Researcher: The target is the macrophage migration inhibitory factor homolog from Trichuris trichiura: MPIFTFSTNVPSENISVDFLKSTSKLIAGMLGKPESYVAVHINGGQKITFGGTDAPAGFGQLLSLGGVGGEKNRSHSAKLFKHLTDGLGIPGNRMYINFVDMRGSDVGYNGSTF

The starting nanobody, numbered sequentially along its chain, is: QVQLQESGGGLVQAGGSLRLSCVASGRIDDDYDMVWFRQAPGKERKFVAAIEYHITFYAESVKGRFTISRDNAKNTVHLQMNSLKPEDTAVYYCHSLDLRTGNEYWGKGTQVTVSS

The two are predicted to dock like this:
């Protein structure tokens, strides 16, 4: 289980299904997990300021059952920020990503928990 | 360091069954994701089935035919393969991810050949 969610003021029409799929592959690869585990949600066209301005910006979370935390997050951040900058045109200094290590009992799936 | 060894492969006729085992040299418990992949000659390695904690995931092509299970007491993961088809022919690899460390381990593979 990883979930990546990201909100941005980049227009929704600039965020393709292909970008969602490439984000899914990136998440799977950097965590060492099968892509079938990965959920990606990118919200475009949102009302967002960063540093008091409405220039391109975004924020999100990567939630995972393991594979995040400590030193690993530096590598994850580098890969995710490059991917989002390259794909959406958001400068890296105008994004925040929160990394969350989840416990199995706190994650529901198919009517049960992990 | 964990070492993984697959077994149970072989030659079987279409419609038949096989049970693969992946035995670890060390403890593999619920903090280890266990995954079966397969690779046909000249093809990319493909996901087959996974177990994360006790939750199971399957590739669409194997749903209803294959069942993954974990026996933590024996440090073993199984893949029960029923209703086998020629397109299931591949080398089957066991993969382990330690959720605490991010360390990955691969087995050497076991050949499955399904004849018509």
């Amino acid at each position: 289980m990883p979930i990546f969610t990201f909100s941005t003021n980049v227009p929704s029409e600039n965020i393709s299904v292909d970008f969602l799929k490439s984000t899914s592959k990136l998440i799977a690869g950097m965590l060492g997990k099968p892509e079938s585990y990965v959920a990606v949600h990118i919200n475009g066209g949102q009302k967002i300021t960063f540093g008091g301005t409405d220039a391109p910006a975004g924020f999100g979370q990567l939630l995972s059952l393991g594979g995040v935390g400590g030193e690993k997050n530096r590598s994850h951040s580098a890969k995710l920020f490059k991917h989002l900058t390259d794909g959406l045109g958001i400068p890296g200094n105008r994004m925040y990503i929160n990394f969350v290590d989840m416990r199995g009992s706190d994650v529901g799936y198919n009517g049960s928990t992990f | 360091q964990v070492q993984l060894q697959e077994s149970g492969g072989g030659l079987v006729q279409a419609g038949g069954s096989l049970r693969l085992s992946c035995v670890a040299s060390g403890r593999i418990d619920d903090d280890y994701d266990m995954v079966w992949f397969r690779q046909a000659p000249g093809k990319e390695r493909k996901f087959v089935a996974a177990i994360e904690y006790h939750i199971t995931f399957y590739a669409e092509s194997v749903k209803g035919r294959f069942t993954i299970s974990r026996d933590n007491a024996k440090n073993t993961v199984h893949l029960q393969m029923n209703s086998l088809k020629p397109e299931d022919t591949a080398v089957y690899y066991c993969h382990s991810l330690d959720l605490r460390t991010g360390n990955e381990y691969w087995g050497k593979g076991t050949q499955v050949t399904v004849s018509s």

Modeller: All structures and binding effects discussed here are computed, with none measured.

Researcher: In the binder's CDR2, I55 rests against the target's Y109 and F114. What does I55L do?

Modeller: The variant is predicted to bind worse, and has no reliable pose. Leucine is the same size as isoleucine but branches farther from the backbone, so shape may matter beside these two rings.

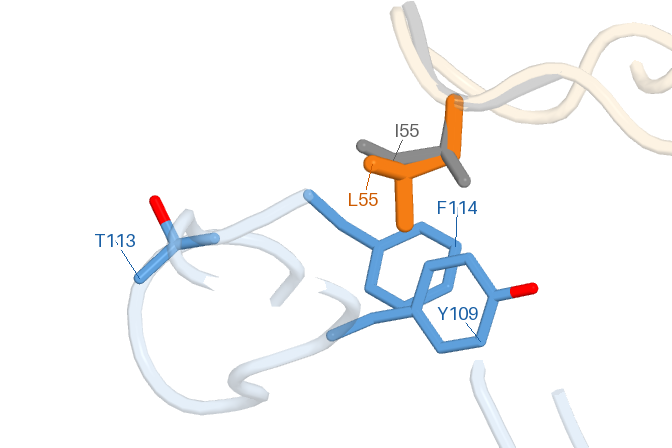
I55L laid onto the parent's pose near Y109, T113 and F114, with the old side chain gray, the new one orange and target residues blue. Each close-up shows one of several predicted models, with close polar atoms joined by dashes; a bond that most other predictions lack is treated as absent in the text.

Researcher: What about N103D in CDR3, where the asparagine makes no lasting contact with the target?

Modeller: It is predicted to be neutral, and the parent stays. The aspartate also has no steady partner, which probably explains why the added charge matters little.

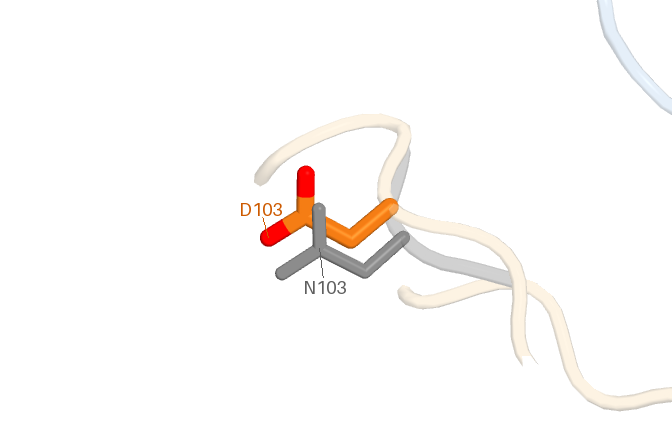
N103D, with no target residue close enough to draw.

Researcher: Also in CDR3, L99 forms a backbone-to-backbone hydrogen bond with the target's G67. How does L99I fare?

Modeller: Predicted binding is weaker, with no trustworthy placement. Isoleucine branches right next to the backbone and may hinder the conformation that this bond needs.

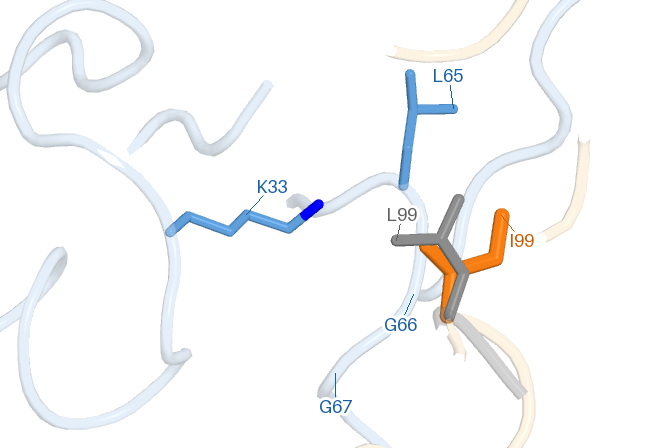
L99I beside the target's K33, L65, G66 and G67.

Researcher: Back at I55, which lies against the target's Y109 and F114, what happens with I55M?

Modeller: That mutation is predicted to be deleterious, and the pose is uncertain. Methionine and leucine both lack isoleucine's branch at the beta carbon, so being hydrophobic seems insufficient here.

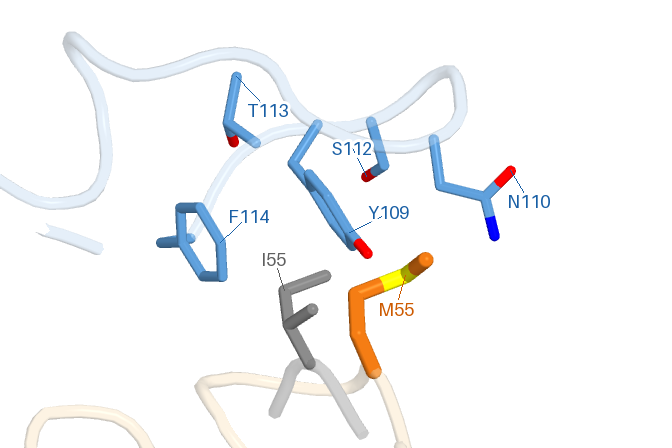
I55M with the target's Y109, N110, S112, T113 and F114.

Researcher: The binder's H54 hydrogen-bonds to the backbone of the target's T113 and touches F114. And H54V?

Modeller: It is predicted to bind worse, without a dependable pose. Valine is shorter and has no polar group, so it may be a poor match for this spot near the target's backbone.

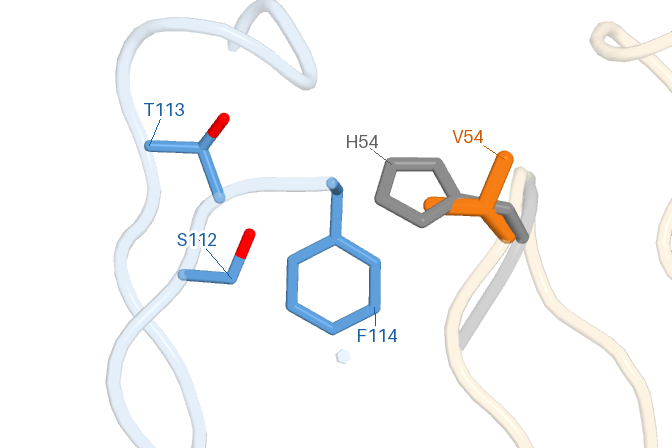
H54V placed on the parent's pose by the target's S112, T113 and F114.

Researcher: Take Y53L, H54K, I55V and E104Q together. On the target, Y53 touches L65, G104 and F114; H54 meets T113 and F114; and I55 meets Y109 and F114. The binder's E104, in CDR3, only grazes G32.

Modeller: Predicted binding is stronger, and this variant becomes the parent. L53 and K54 both lie against F114, though this pose lacks the contacts with L65 and G104 and the hydrogen bond to T113. V55 keeps both aromatic partners, and Q104 still grazes G32.

Valine preserves the beta branch and lysine keeps position 54 polar, which may make them acceptable. The contacts don't explain the gain, however, and no single mutation can take the credit.

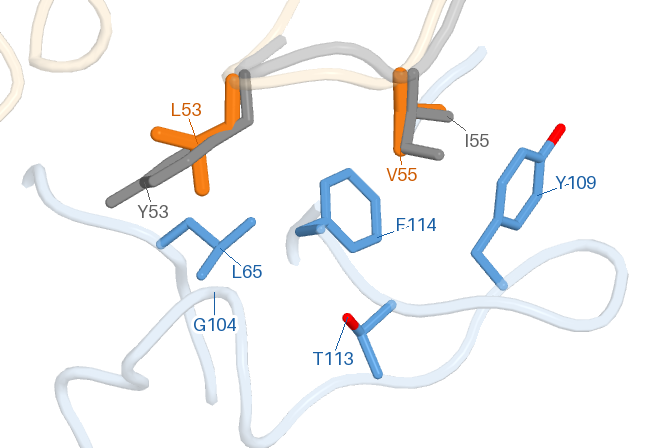
I55V and Y53L among the target's L65, G104, Y109, T113 and F114.

Researcher: What about combining V35L, I51D, F57V and H95S? The binder's V35 sits on the target's P34, and F57 against Y37, Y109 and F114. I51 just brushes Y37, as H95 does G32.

Modeller: The variant is predicted to bind far worse, and no convincing pose emerges. Valine may be too small for the three rings, or aspartate may disturb a position that usually faces the nanobody's core. The four effects can't be separated.

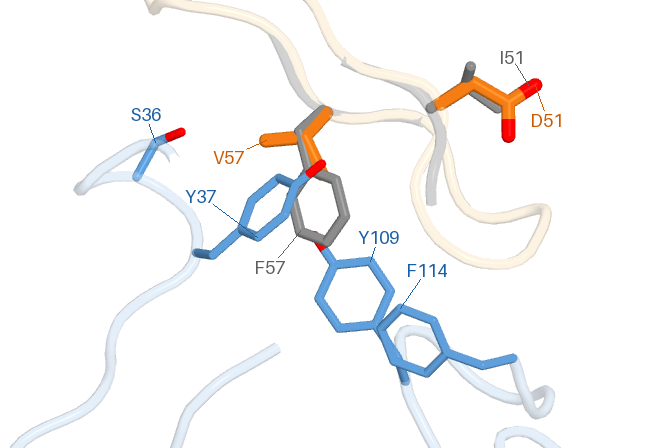
F57V and I51D laid onto the parent's pose near the target's S36, Y37, Y109 and F114.

Researcher: A50, in CDR2, touches the target's Y37. What comes of A50L?

Modeller: This mutation is predicted to be beneficial and is carried forward. Yet L50 has no steady target contact, and the binder's E52 loses its own contact with Y37. The contacts offer no explanation for the improvement.

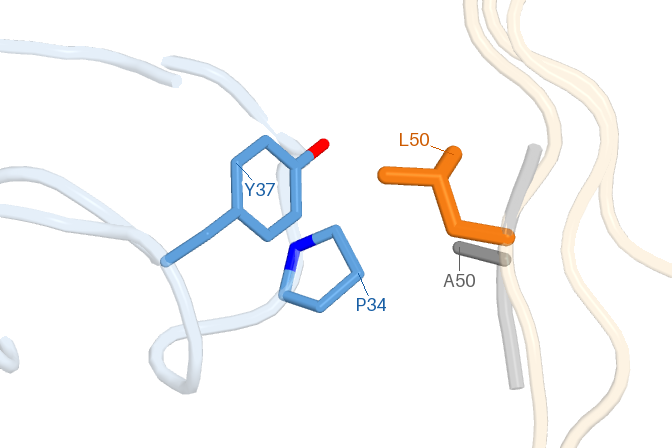
A50L near the target's P34 and Y37.

Researcher: With L50 now making no lasting contact, how does L50G compare?

Modeller: It is predicted to bind better and becomes the parent. G50 only skims the target's Y37. Since both leucine and glycine come out ahead of alanine, there is no simple size rule. An indirect effect on how CDR2 sits is possible.

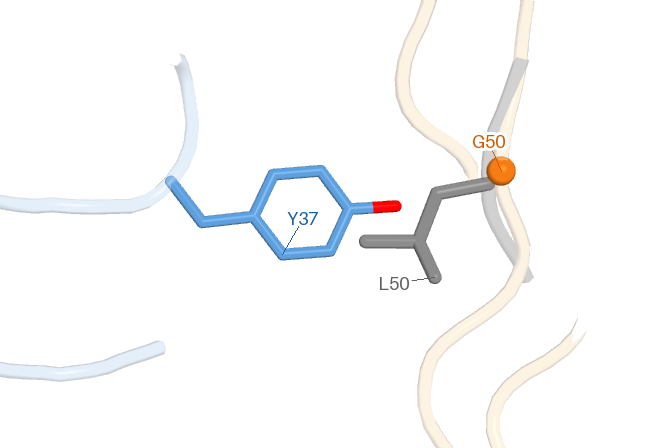
L50G next to the target's Y37.

Researcher: The binder's K54 leans on the target's F114. What does K54L do?

Modeller: Predicted binding is weaker, so lysine stays. L54 makes no steady contact, and the binder's E52 stops packing against the target's M1. Together with the valine result, this suggests that position 54 prefers a polar side chain with some reach, like histidine or lysine.

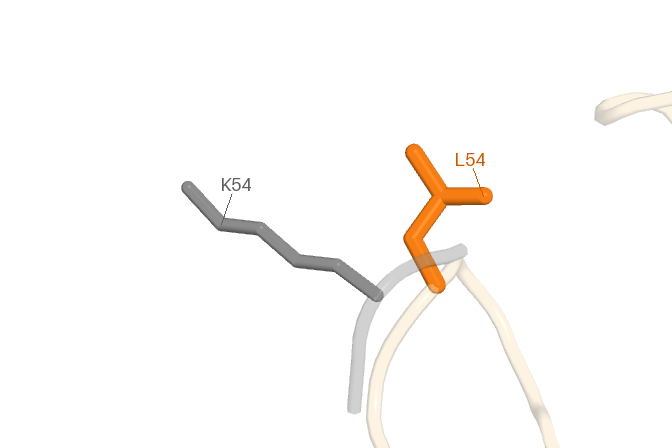
K54L with the parent laid onto the variant's pose and no target residue near enough to draw.

Researcher: Consider G50Y, L53F, V55F and F57Y together. In the parent, G50 skims the target's Y37, L53 touches L65 and F114, V55 touches Y109 and F114, and F57 meets Y37, Y109 and F114.

Modeller: The combination is predicted to be strongly deleterious, with no reliable pose. Every mutation adds bulk to one loop facing an already aromatic surface. Crowding is plausible, but it can't be pinned on one residue.

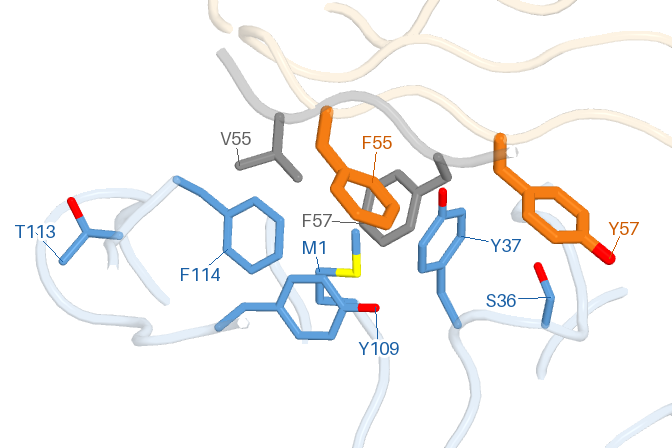
F57Y and V55F with the target's M1, S36, Y37, Y109, T113 and F114.

Researcher: And F57Y alone, where the phenylalanine contacts the target's Y37, Y109 and F114?

Modeller: Predicted binding is about the same, and the parent is kept. Y57 retains all three partners, so the hydroxyl appears to be accommodated. The previous loss therefore probably involves the other mutations, alone or combined with this one.

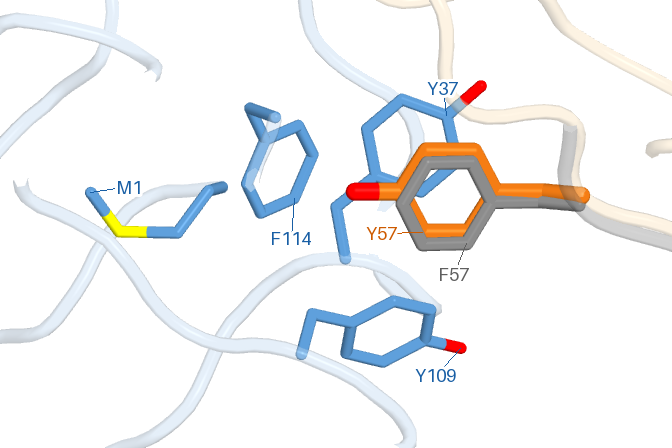
F57Y amid the target's M1, Y37, Y109 and F114.

Researcher: What if F57M replaces the ring that touches those three target aromatics?

Modeller: That is predicted to be neutral too, so F57 remains. M57 reaches Y37 and Y109 but not F114. A flexible hydrophobic chain can apparently fill enough of the space without being aromatic.

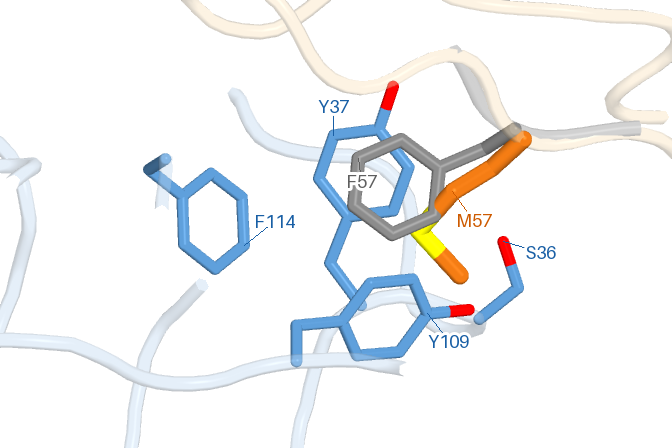
F57M alongside the target's S36, Y37, Y109 and F114.

Researcher: How about F57W, at that same contact with the target's Y37, Y109 and F114?

Modeller: The variant is predicted to bind much worse, and its placement is uncertain. Tryptophan's rigid double ring is probably too wide for a space that accepts phenylalanine, tyrosine or methionine.

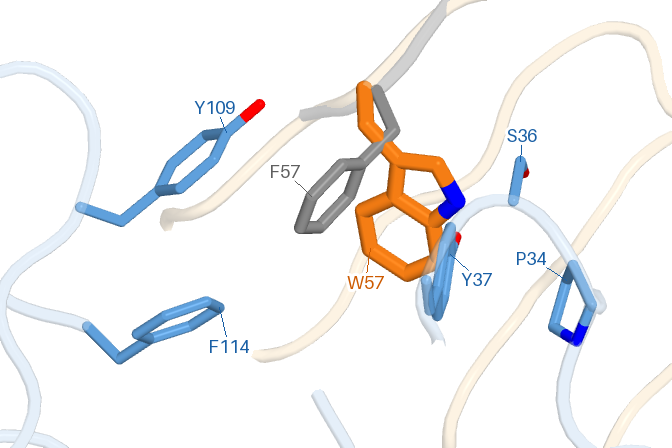
F57W laid onto the parent's pose near the target's P34, S36, Y37, Y109 and F114.

Researcher: In the current parent, L99 rests on the target's G66 and keeps its backbone bond to G67. What does L99Q give?

Modeller: Predicted binding is essentially unchanged, and leucine is retained. Q99 keeps both contacts, touches the target's L65 and hydrogen-bonds to its backbone. The new bond may only repay the cost of taking the amide out of water.

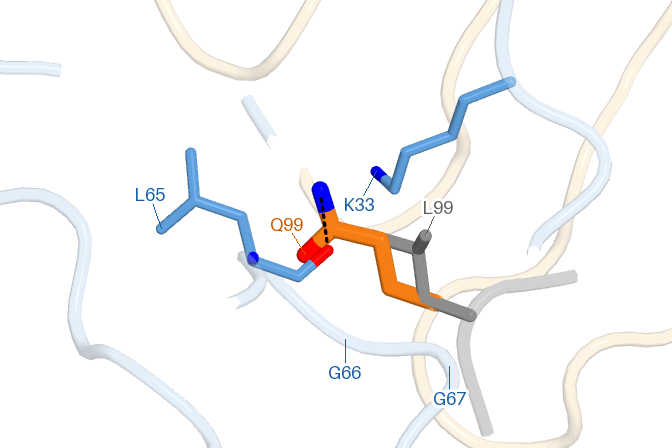
L99Q by the target's K33, L65, G66 and G67.

Researcher: And L99G, from the same leucine contacting the target's G66 and G67?

Modeller: It is predicted to bind worse. G99 still makes the backbone bond to G67, but the contact with G66 is gone. Lost packing and a more flexible loop could both contribute.

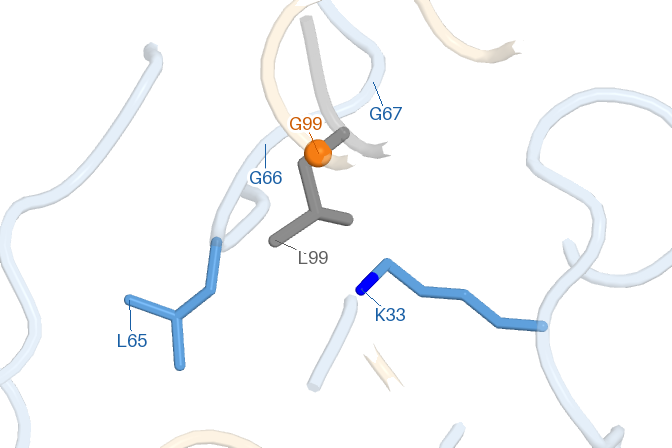
L99G facing the target's K33, L65, G66 and G67.

Researcher: Which design is best overall?

Modeller: The parent carrying A50G, Y53L, H54K, I55V and E104Q. It is predicted to bind far better than the start, with moderate confidence in the modelled interface.

Its sequence is: QVQLQESGGGLVQAGGSLRLSCVASGRIDDDYDMVWFRQAPGKERKFVAGIELKVTFYAESVKGRFTISRDNAKNTVHLQMNSLKPEDTAVYYCHSLDLRTGNQYWGKGTQVTVSS

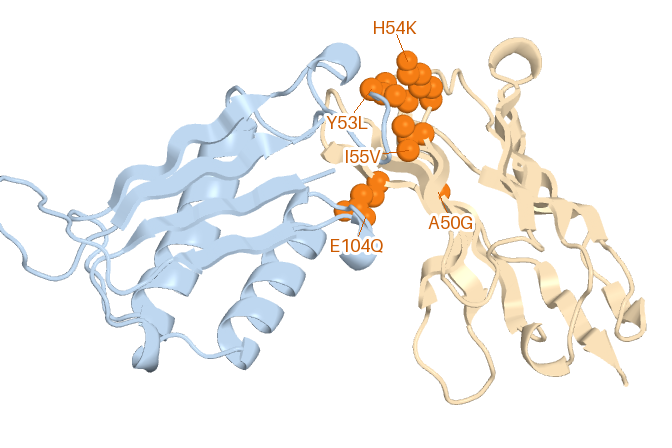
The final complex, with the target pale blue, the binder pale orange and side chains that differ from the start as orange spheres.

Researcher: What does this target want from a binder?

Modeller: The predictions favor a CDR2 that fits the target's Y37, Y109 and F114 without crowding them. Binder position 57 takes phenylalanine, tyrosine or methionine. Position 55 seems to prefer beta-branched valine or isoleucine, and 54 a polar residue such as lysine or histidine. L53 covers the target's L65 and F114, though its benefit is never isolated. Glycine does best at 50, for unclear reasons.

In CDR3, position 99 pairs with the backbone of the target's G67 and favors leucine or glutamine, which reach G66 without branching next to the backbone.

Other modelled contacts are never tested individually. The binder's D33 and E52 form salt bridges with the target's K33, and E52 also hydrogen-bonds to the backbone of M1. The binder's V35 and F47 cover P34, L97 lies against K33, Q104 touches G32, and the backbone of R100 bonds to K72.

The predictions argue against tryptophan at 57, leucine or methionine at 55, valine or leucine at 54, isoleucine or glycine at 99, and enlarging several CDR2 side chains at once.